# An antibody Fv against a helical face of phosphoribosyl-ATP pyrophosphatase

The binder covers a mostly helical surface of phosphoribosyl-ATP pyrophosphatase from Methyloceanibacter, where small hydrophobic side chains lie among acidic residues, lysines and tyrosines. All structures and binding effects here are model predictions, so experiments might show something different.

Target: MSKNALDRLAATIRERRTEAADKSYTRQLLDDPIKSAKKVGEEGVEVAIAATAQDRNALLQESADLLYHFLVLLESRNIALDEVCEVLEQRMGTSGLARDKGPAG

Starting Fv: VH: QVQLVQSGAEVKKPGSSVKVSCKASGGTLNNYFASWVRQAPGQGLEYLGEVSALIDYTNYNKKFKGRVTITADKSTSTAYMELSSLRSEDTAVYYCARRQPKANPPESSVDYWGQGTMVTVSS VL: DVVMTQSPLSLPVTLGQPASISCRSSQSLVDWIGDNLLNWFQQRPGQSPRRLIYKGSYRASGVPDRFSGSGSGTDFTLKISRVEAEDVGVYYCMQSLRRPLTFGQGTKLEIK

Computed backbone of the complex, before any changes:
């Protein structure tokens, strides 16, 4: 049983909540959900530019930056990554099939 | 050999608008941010905002909110900056610059700047 | 907005001697992976600005090795090991971690 990099990153971001605000980029974003949300938008722009006009490595680097900032935003609003994953699981595993096969049919 | 060529100097009256152009030759602006920076006589550099033509993204310094409009024409690789409601303190040299996204390799952080456009606001 | 403060604002230097310019930011410029998003620009008289240093310490292409950058976090230094006549101009630090991009006030380097 292995943890993926996203779970480890989320844990690291949570741990950084206790760092000194004047010394920690992560802590500064955690303290300011509005600025954190703006950073997610900005990194999204950089991913879009990388995907359409840059090379594979640029897209990988910007994608990592986006995922980091997204996880910081979630933590700044007290949402665990697992809560988002549960929404995804419901969408993947409970599409219209279960509804279509209800008791009447 | 990318060059950014800006439109010529302008003399404007207070209350009017100015639109400065910045055209890339020997390369493109489309894959980069085209940033605008100004410098009043004897003063330092001040960021106005930037545009990405590729994805229709703009960002403005809130100090100039409502007065600055930055646009780009992807087909001509040209960026534009329009400043409205001009005041005498808007007298400055206006520069465009091509700014790399931060994920690029170190060599890609080389900036290209236009030659500057002097805008003089006087009554 | 991140405030960038340079010192000195005026720097007279004898040819061939070293020069040092300090830049302080109101917030740490270290991003989450450890890069310092601090830049140094040179503006010679009558010319457009030219980038000298990016990420705090890397020289831009074509910049002589007498220019070096150092520092981390909130405190950064640009050094010129041996000032030449062509180095006359104004030097600016600029942070690129947060928008809006912000510059220091500038340091005017002059030959005594």
């Amino acid at each position: 049983m292995s943890k993926n990099a996203l779970d480890r990153l989320a844990a690291t971001i949570r741990e950084r909540r206790t760092e000194a605000a004047d010394k920690s980029y992560t802590r500064q974003l955690l303290d300011d959900p509005i600025k954190s949300a703006k950073k997610v938008g900005e990194e999204g722009v950089e991913v879009a530019i990388a995907a359409t006009a840059q090379d594979r490595n640029a897209l990988l680097q910007e994608s990592a930056d986006l995922l980091y900032h997204f996880l910081v935003l979630l933590e700044s609003r007290n949402i665990a990554l697992d809560e988002v994953c549960e929404v995804l699981e419901q969408r993947m595993g409970t599409s219209g099939l279960a509804r279509d096969k209800g008791p009447a049919g | 050999q990318v060059q950014l060529v800006q439109s010529g100097a302008e003399v404007k009256k207070p209350g009017s608008s100015v639109k400065v152009s910045c055209k890339a030759s020997g390369g493109t602006l489309n894959n980069y941010f085209a940033s605008w920076v100004r410098q009043a006589p004897g003063q330092g550099l001040e960021y106005l905002g930037e545009v990405s033509a590729l994805i229709d993204y703009t960002n403005y310094n809130k100090k100039f909110k409502g007065r600055v409009t930055i646009t780009a024409d992807k087909s001509t690789s040209t960026a534009y900056m329009e400043l409205s409601s001009l005041r005498s303190e808007d007298t400055a040299v206006y520069y465009c610059a091509r700014r790399q996204p931060k994920a690029n390799p170190p060599e890609s952080s080389v900036d290209y700047w236009g030659q500057g456009t002097m805008v003089t606001v006087s009554s | 907005d991140v405030v960038m403060t340079q010192s000195p604002l005026s720097l007279p230097v004898t040819l061939g001697q070293p020069a040092s310019i300090s830049c302080r930011s109101s917030q740490s410029l270290v991003d989450w992976i450890g890069d310092n998003l601090l830049n140094w620009f040179q503006q010679r008289p009558g010319q457009s600005p030219r980038r000298l240093i990016y990420k705090g310490s890397y020289r831009a292409s074509g910049v002589p090795d007498r220019f070096s950058g150092s520092g981390s976090g909130t405190d950064f230094t640009l050094k010129i090991s041996r000032v030449e006549a062509e180095d006359v101009g104004v030097y600016y630090c600029m942070q690129s971690l947060r928008r809006p991009l912000t510059f220091g006030q500038g340091t005017k380097l002059e030959i005594k």

Binder residues carry the prefix VH or VL, and unprefixed residues belong to the target. Numbering runs sequentially along each chain. Each variant is made from and compared with the reference, the best design so far, beginning with the starting Fv.

## The lysines and the hydrophobic patch

Briefly, what does VL R98D in CDR-L3 do to binding?

Result: It improves predicted binding and becomes the reference. The arginine hydrogen-bonds to Q28 but holds its positive charge near K35. Aspartate instead forms salt bridges with K35 and K39, so the gain probably comes from turning repulsion into attraction. VL L97 also gains a backbone hydrogen bond to K39.

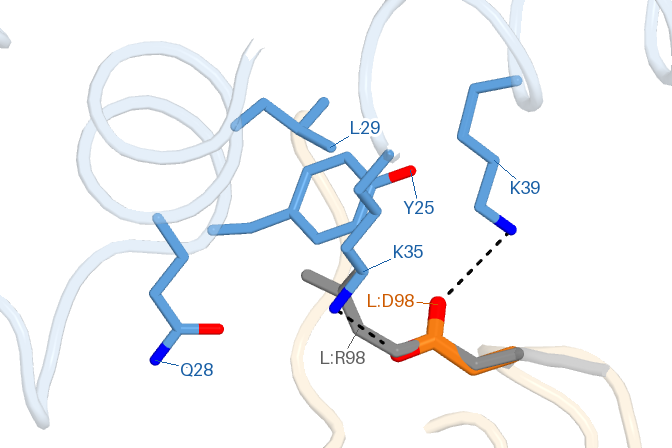
VL R98D near target Q28, K35 and K39, with the old side chain gray, the new one orange and target residues blue. Each close-up shows one of several predicted models, with close polar atoms joined by dashes; the text goes by what most predictions agree on, which may be fewer bonds.

What happens to binding with VH I55M in CDR-H2?

Result: Predicted binding stays about level, and the reference stands. Isoleucine rests against V45, A48 and I49, while methionine keeps V45 and A48. Either hydrophobic side chain seems adequate here.

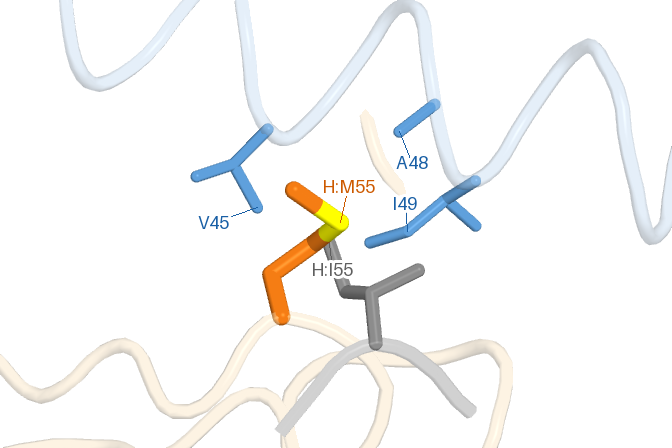
VH I55M beside target V45, A48 and I49.

What do VH N59W, VL V30F and VL W32M do to affinity?

Result: They greatly reduce predicted affinity. VL W32 in CDR-L1 lies against Y25 and Y68 and hydrogen-bonds to D65. Methionine touches the same residues but offers neither the ring nor the hydrogen bond, and VH K102 loses a salt bridge to E62. The other replaced positions make little or no target contact, so VL W32M is the likeliest cause, though it is not isolated.

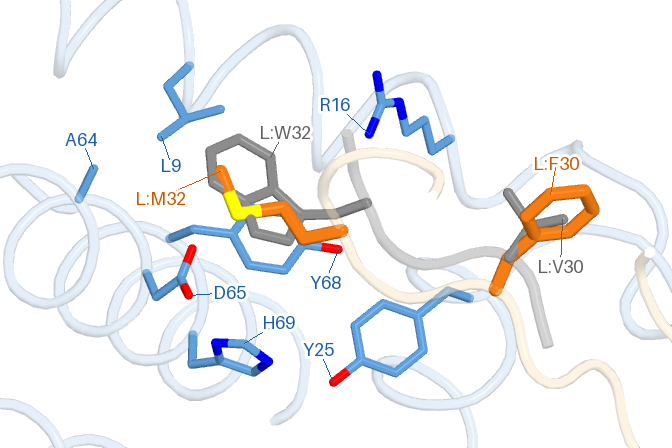
VL W32M and VL V30F with target Y25, D65 and Y68.

How does binding respond to VH F33Y with VH I55V?

Result: The pair improves modelled binding and is carried forward in the reference. In CDR-H1, tyrosine keeps phenylalanine's packing against V45, E46 and I49, and its hydroxyl adds a hydrogen bond to E46. The smaller valine retains A48 and I49 but leaves V45, and VH K102 loses its salt bridge to E62. The new hydrogen bond may explain the gain, but the two replacements cannot be credited separately.

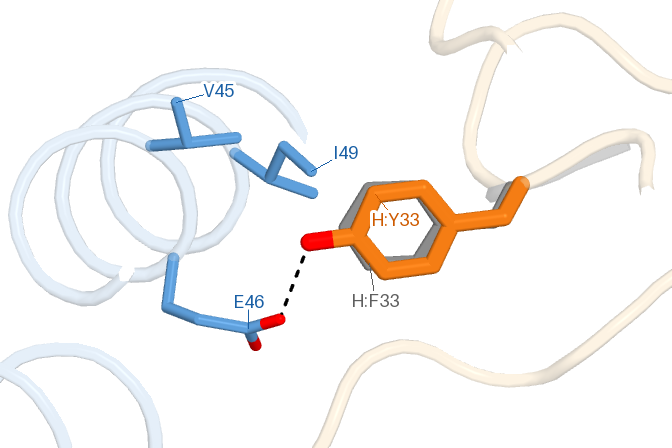
VH F33Y with target V45, E46 and I49.

## The aromatic contacts and the acidic cluster

If VL W32Y and VL L37Y are introduced, what happens to binding?

Result: Binding is predicted to stay put, so the reference is kept. Like tryptophan, VL Y32 contacts Y25 and Y68 and hydrogen-bonds to D65, suggesting that either ring can serve. VL position 37 has no lasting target contact before or after.

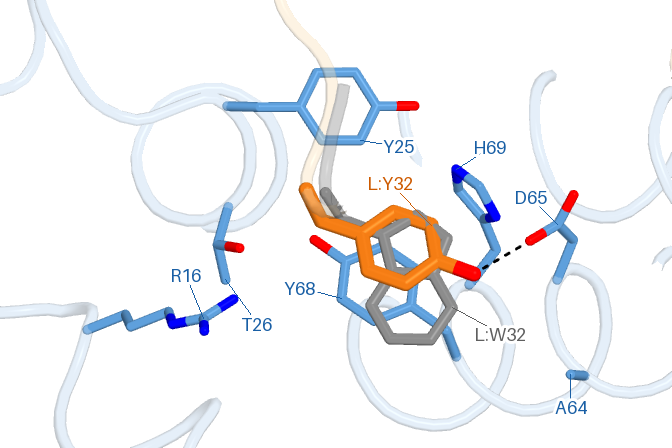
VL W32Y with target Y25, D65 and Y68.

How do VH P101R, VH N104W and VL R99K affect affinity?

Result: They reduce computed affinity. In CDR-H3, arginine trades proline's packing against I49 for a salt bridge to E43 and contact with E46, while tryptophan settles against N57 and Q61. However, the backbone hydrogen bonds from VH K102 to E46 and VH A103 to E62 disappear, and VL K99 lacks the former salt bridge to E42. The new contacts apparently do not repay these losses.

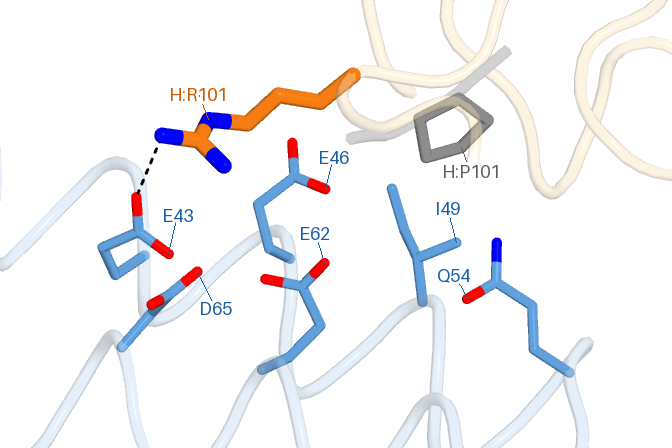
VH P101R with target E43, E46 and I49.

In short, what does VH Y57L in CDR-H2 mean for binding?

Result: It impairs predicted binding. Leucine touches V45 just as tyrosine does, but nearby VH V55 shifts from A48 and I49 onto V45. The larger ring may help position this loop across the hydrophobic patch.

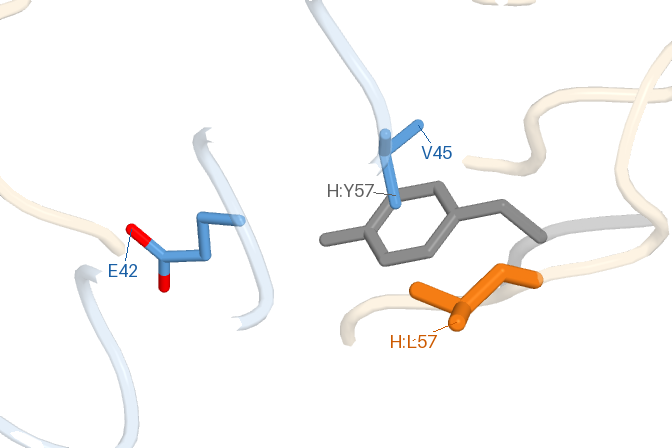
VH Y57L beside target E42 and V45.

What happens to binding with VH Y33N and VH K102N?

Result: Modelled binding decreases. VH N33 only grazes I49, giving up the ring's packing and its hydrogen bond to E46. VH N102 keeps the backbone hydrogen bond to E46 but, being neutral, cannot replace lysine's salt bridges with E43 and D65. Either loss could account for the decline.

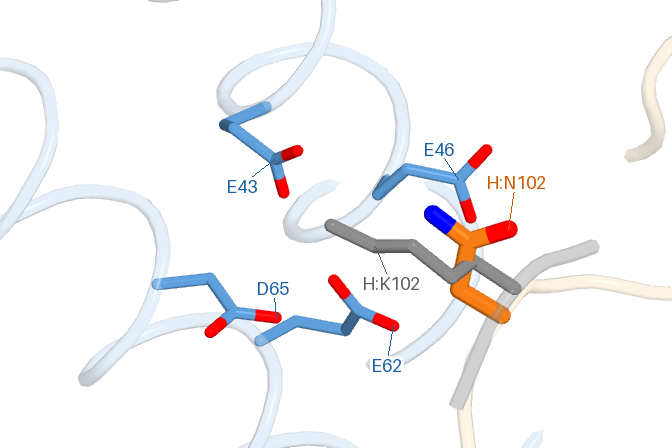
VH K102N among target E43, E46, E62 and D65.

What do VL L97F and VL D98E do to affinity?

Result: They lower predicted affinity. Phenylalanine preserves leucine's contact with Y25 and the backbone hydrogen bond to K39. Glutamate pairs with K35 but loses K39, and VH V55 slips off I49. The longer acid may fit the lysine pair less well, although the phenylalanine could also contribute.

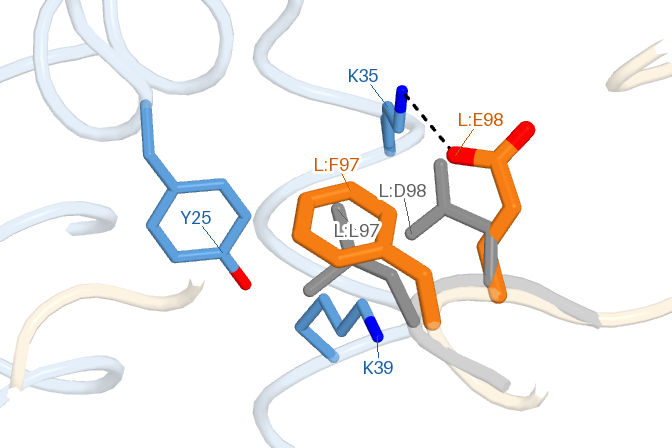
VL L97F and VL D98E with target Y25, K35 and K39.

## The central helix and its flanks

How does binding fare with VH Y33W, VH V55S and VL Q27N?

Result: Together they impair computed binding. Tryptophan keeps V45 and the hydrogen bond to E46 but loses I49, and the small, polar serine gives up A48 and I49. VL position 27 remains marginal, while the salt bridges from VL D98 to K39 and VL R99 to E42 break. Poorer coverage of the hydrophobic patch is plausibly part of the cost.

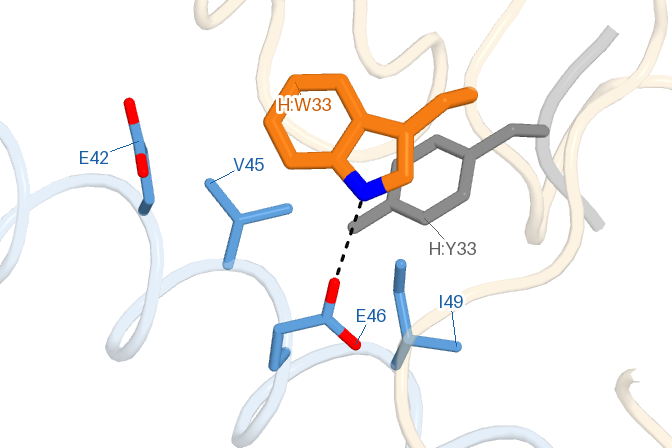
VH Y33W with target E42, V45, E46 and I49.

If VH S52R, VH L54Y and VL D98K go in together, what happens to binding?

Result: Predicted binding decreases sharply. In the reference, VH S52 brushes I49, VH L54 rests on I49 and T52, and VL D98 pairs with K35 and K39. The variant cannot be placed reliably on the target, so its contacts are unknown. Crowding in CDR-H2 and repulsion between lysines are both reasonable guesses.

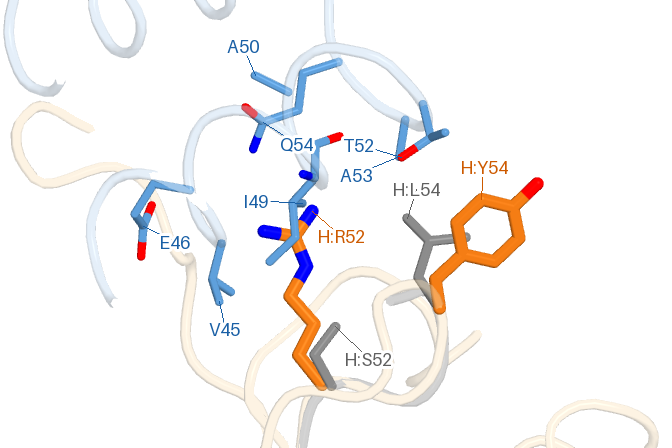
VH S52R and VH L54Y, laid onto the earlier design's pose, near target I49, T52 and A53.

What effect do VH Q100S and VH K102R have on affinity?

Result: They reduce modelled affinity. Arginine keeps the salt bridge to D65 and the backbone hydrogen bond to E46, but no longer pairs with E43. VH position 100 makes no stable target contact in either form. Lysine's shape may suit this acidic cluster better, though an indirect effect of the serine remains possible.

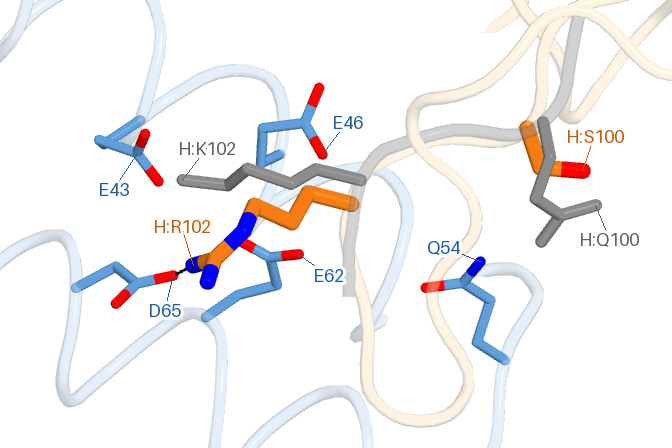
VH K102R and VH Q100S with target E43, E46 and D65.

Briefly, how does VL R99L in CDR-L3 affect binding?

Result: It has essentially no predicted effect, and the reference is unchanged. Leucine exchanges the salt bridge to E42 for packing against the same residue, and VH K102 gains contact with E62. That salt bridge therefore looks replaceable.

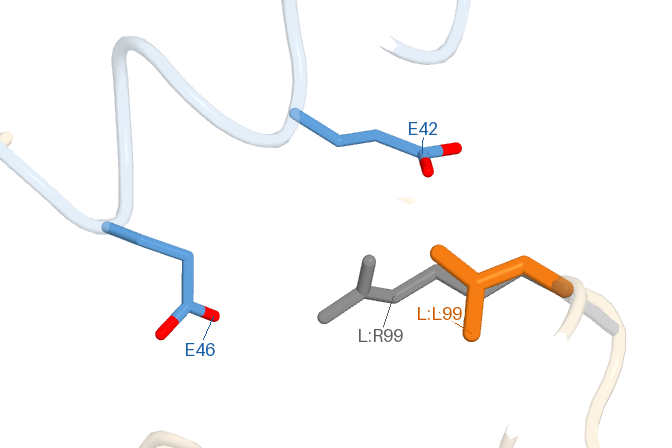
VL R99L beside target E42 and E46.

What happens to binding with VH N31H, VL W32Y and VL D98E?

Result: Computed binding decreases. Histidine touches A53 as asparagine does, and VL Y32 keeps the tryptophan's partners while adding H69. Glutamate again holds K35 without K39. This recurring loss casts suspicion on VL D98E, although neither variant containing it tests it alone.

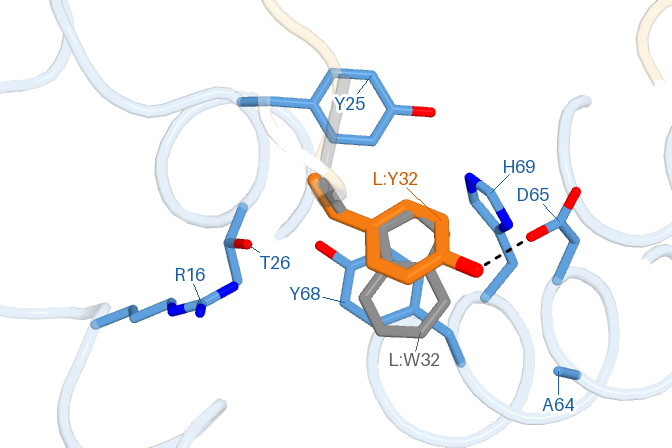
VL W32Y with target Y25, D65, Y68 and H69.

## CDR-H3 and the neighboring VL loops

What do VH P101Q, VL V30I and VL R99K do to affinity?

Result: They reduce predicted affinity. Glutamine keeps I49 and adds contact with E46 and a hydrogen bond to Q54, yet VH K102 loses its backbone hydrogen bond to E46. That bond also vanishes in the variant containing VH P101R, so proline may hold the loop in a useful shape. VL position 30 still only skims Y25, but VL K99 loses the salt bridge to E42 in both variants and may share the blame.

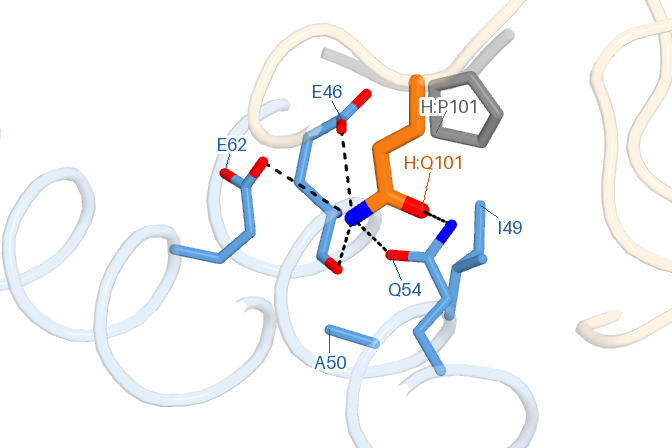
VH P101Q with target E46, I49 and Q54.

How does binding respond to VH P106G, VH E107S and VL L37W?

Result: The combination improves predicted binding and becomes the reference. None of these positions contacts the target steadily, before or after, so direct contacts do not explain the gain. Elsewhere, VH A103 adds a backbone hydrogen bond to Q54, VH K102 packs against E62 and VL R99 against E42. The loops may settle differently, but no single replacement can be credited.

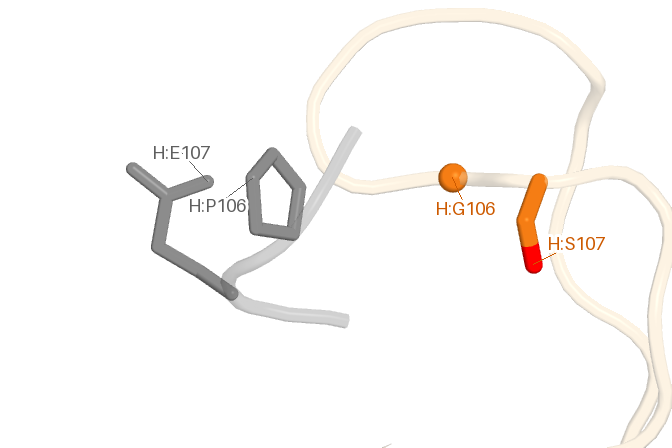
VH P106G and VH E107S, with the old binder laid onto the new pose and no target residue close enough to draw.

If VL S28G and VL D98I are introduced, what happens to binding?

Result: Binding is predicted to decrease. Isoleucine touches K35 but has no charge to pair with K35 or K39, and VH A103 loses its backbone hydrogen bond to Q54. VL position 28 in CDR-L1 is peripheral either way, so removing the acid is the more likely cause.

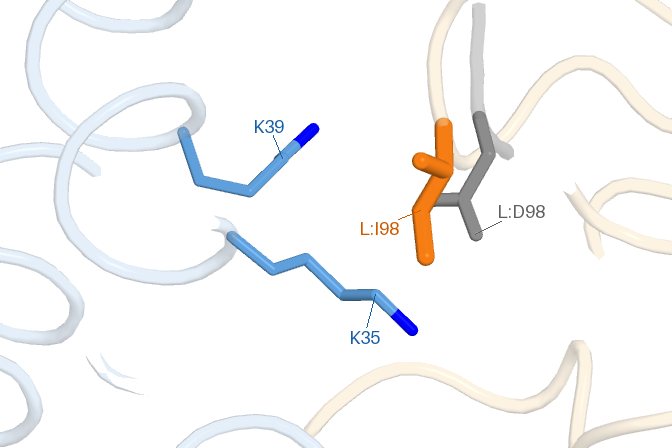
VL D98I beside target K35 and K39.

## The interface as a whole

The best design combines VH F33Y, VH I55V, VH P106G, VH E107S, VL L37W and VL R98D. It is predicted to bind far better than the starting Fv, and its interface is modelled with confidence.

Best design: VH: QVQLVQSGAEVKKPGSSVKVSCKASGGTLNNYYASWVRQAPGQGLEYLGEVSALVDYTNYNKKFKGRVTITADKSTSTAYMELSSLRSEDTAVYYCARRQPKANPGSSSVDYWGQGTMVTVSS VL: DVVMTQSPLSLPVTLGQPASISCRSSQSLVDWIGDNWLNWFQQRPGQSPRRLIYKGSYRASGVPDRFSGSGSGTDFTLKISRVEAEDVGVYYCMQSLDRPLTFGQGTKLEIK

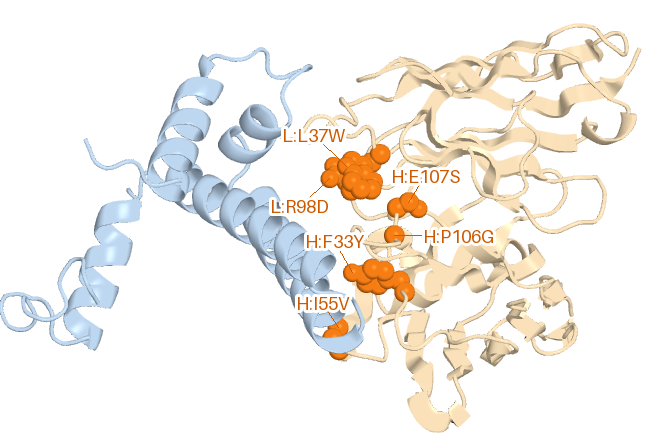
The whole final complex, with the target pale blue, the binder pale orange and side chains that differ from the start as orange spheres.

The predictions favor charges matched to each region of this target. Aspartate at VL 98, facing K35 and K39, is the only improvement shown by a replacement made alone. Lysine at VH 102 suits E43 and D65. Shape appears to matter too, since glutamate at the former and arginine at the latter each lose a partner.

On the patch formed by V45, A48 and I49, the predictions favor tyrosine at VH 33, which also hydrogen-bonds to E46, tyrosine at VH 57, and hydrophobic side chains at VH 54 and VH 55. Proline at VH 101 adds packing and may support the backbone hydrogen bonds of CDR-H3. Beside Y25, D65 and Y68, VL 32 appears best served by an aromatic ring that can donate a hydrogen bond. VL 99 accepts arginine or leucine, and loop positions away from direct contact can also matter.

The predictions argue against a positive or uncharged residue at VL 98, removing the rings at VH 33, VH 57 or VL 32, and gaining side-chain contacts at the expense of CDR-H3's backbone hydrogen bonds. Most of these cautions come from combined replacements, so they are less certain for any one position.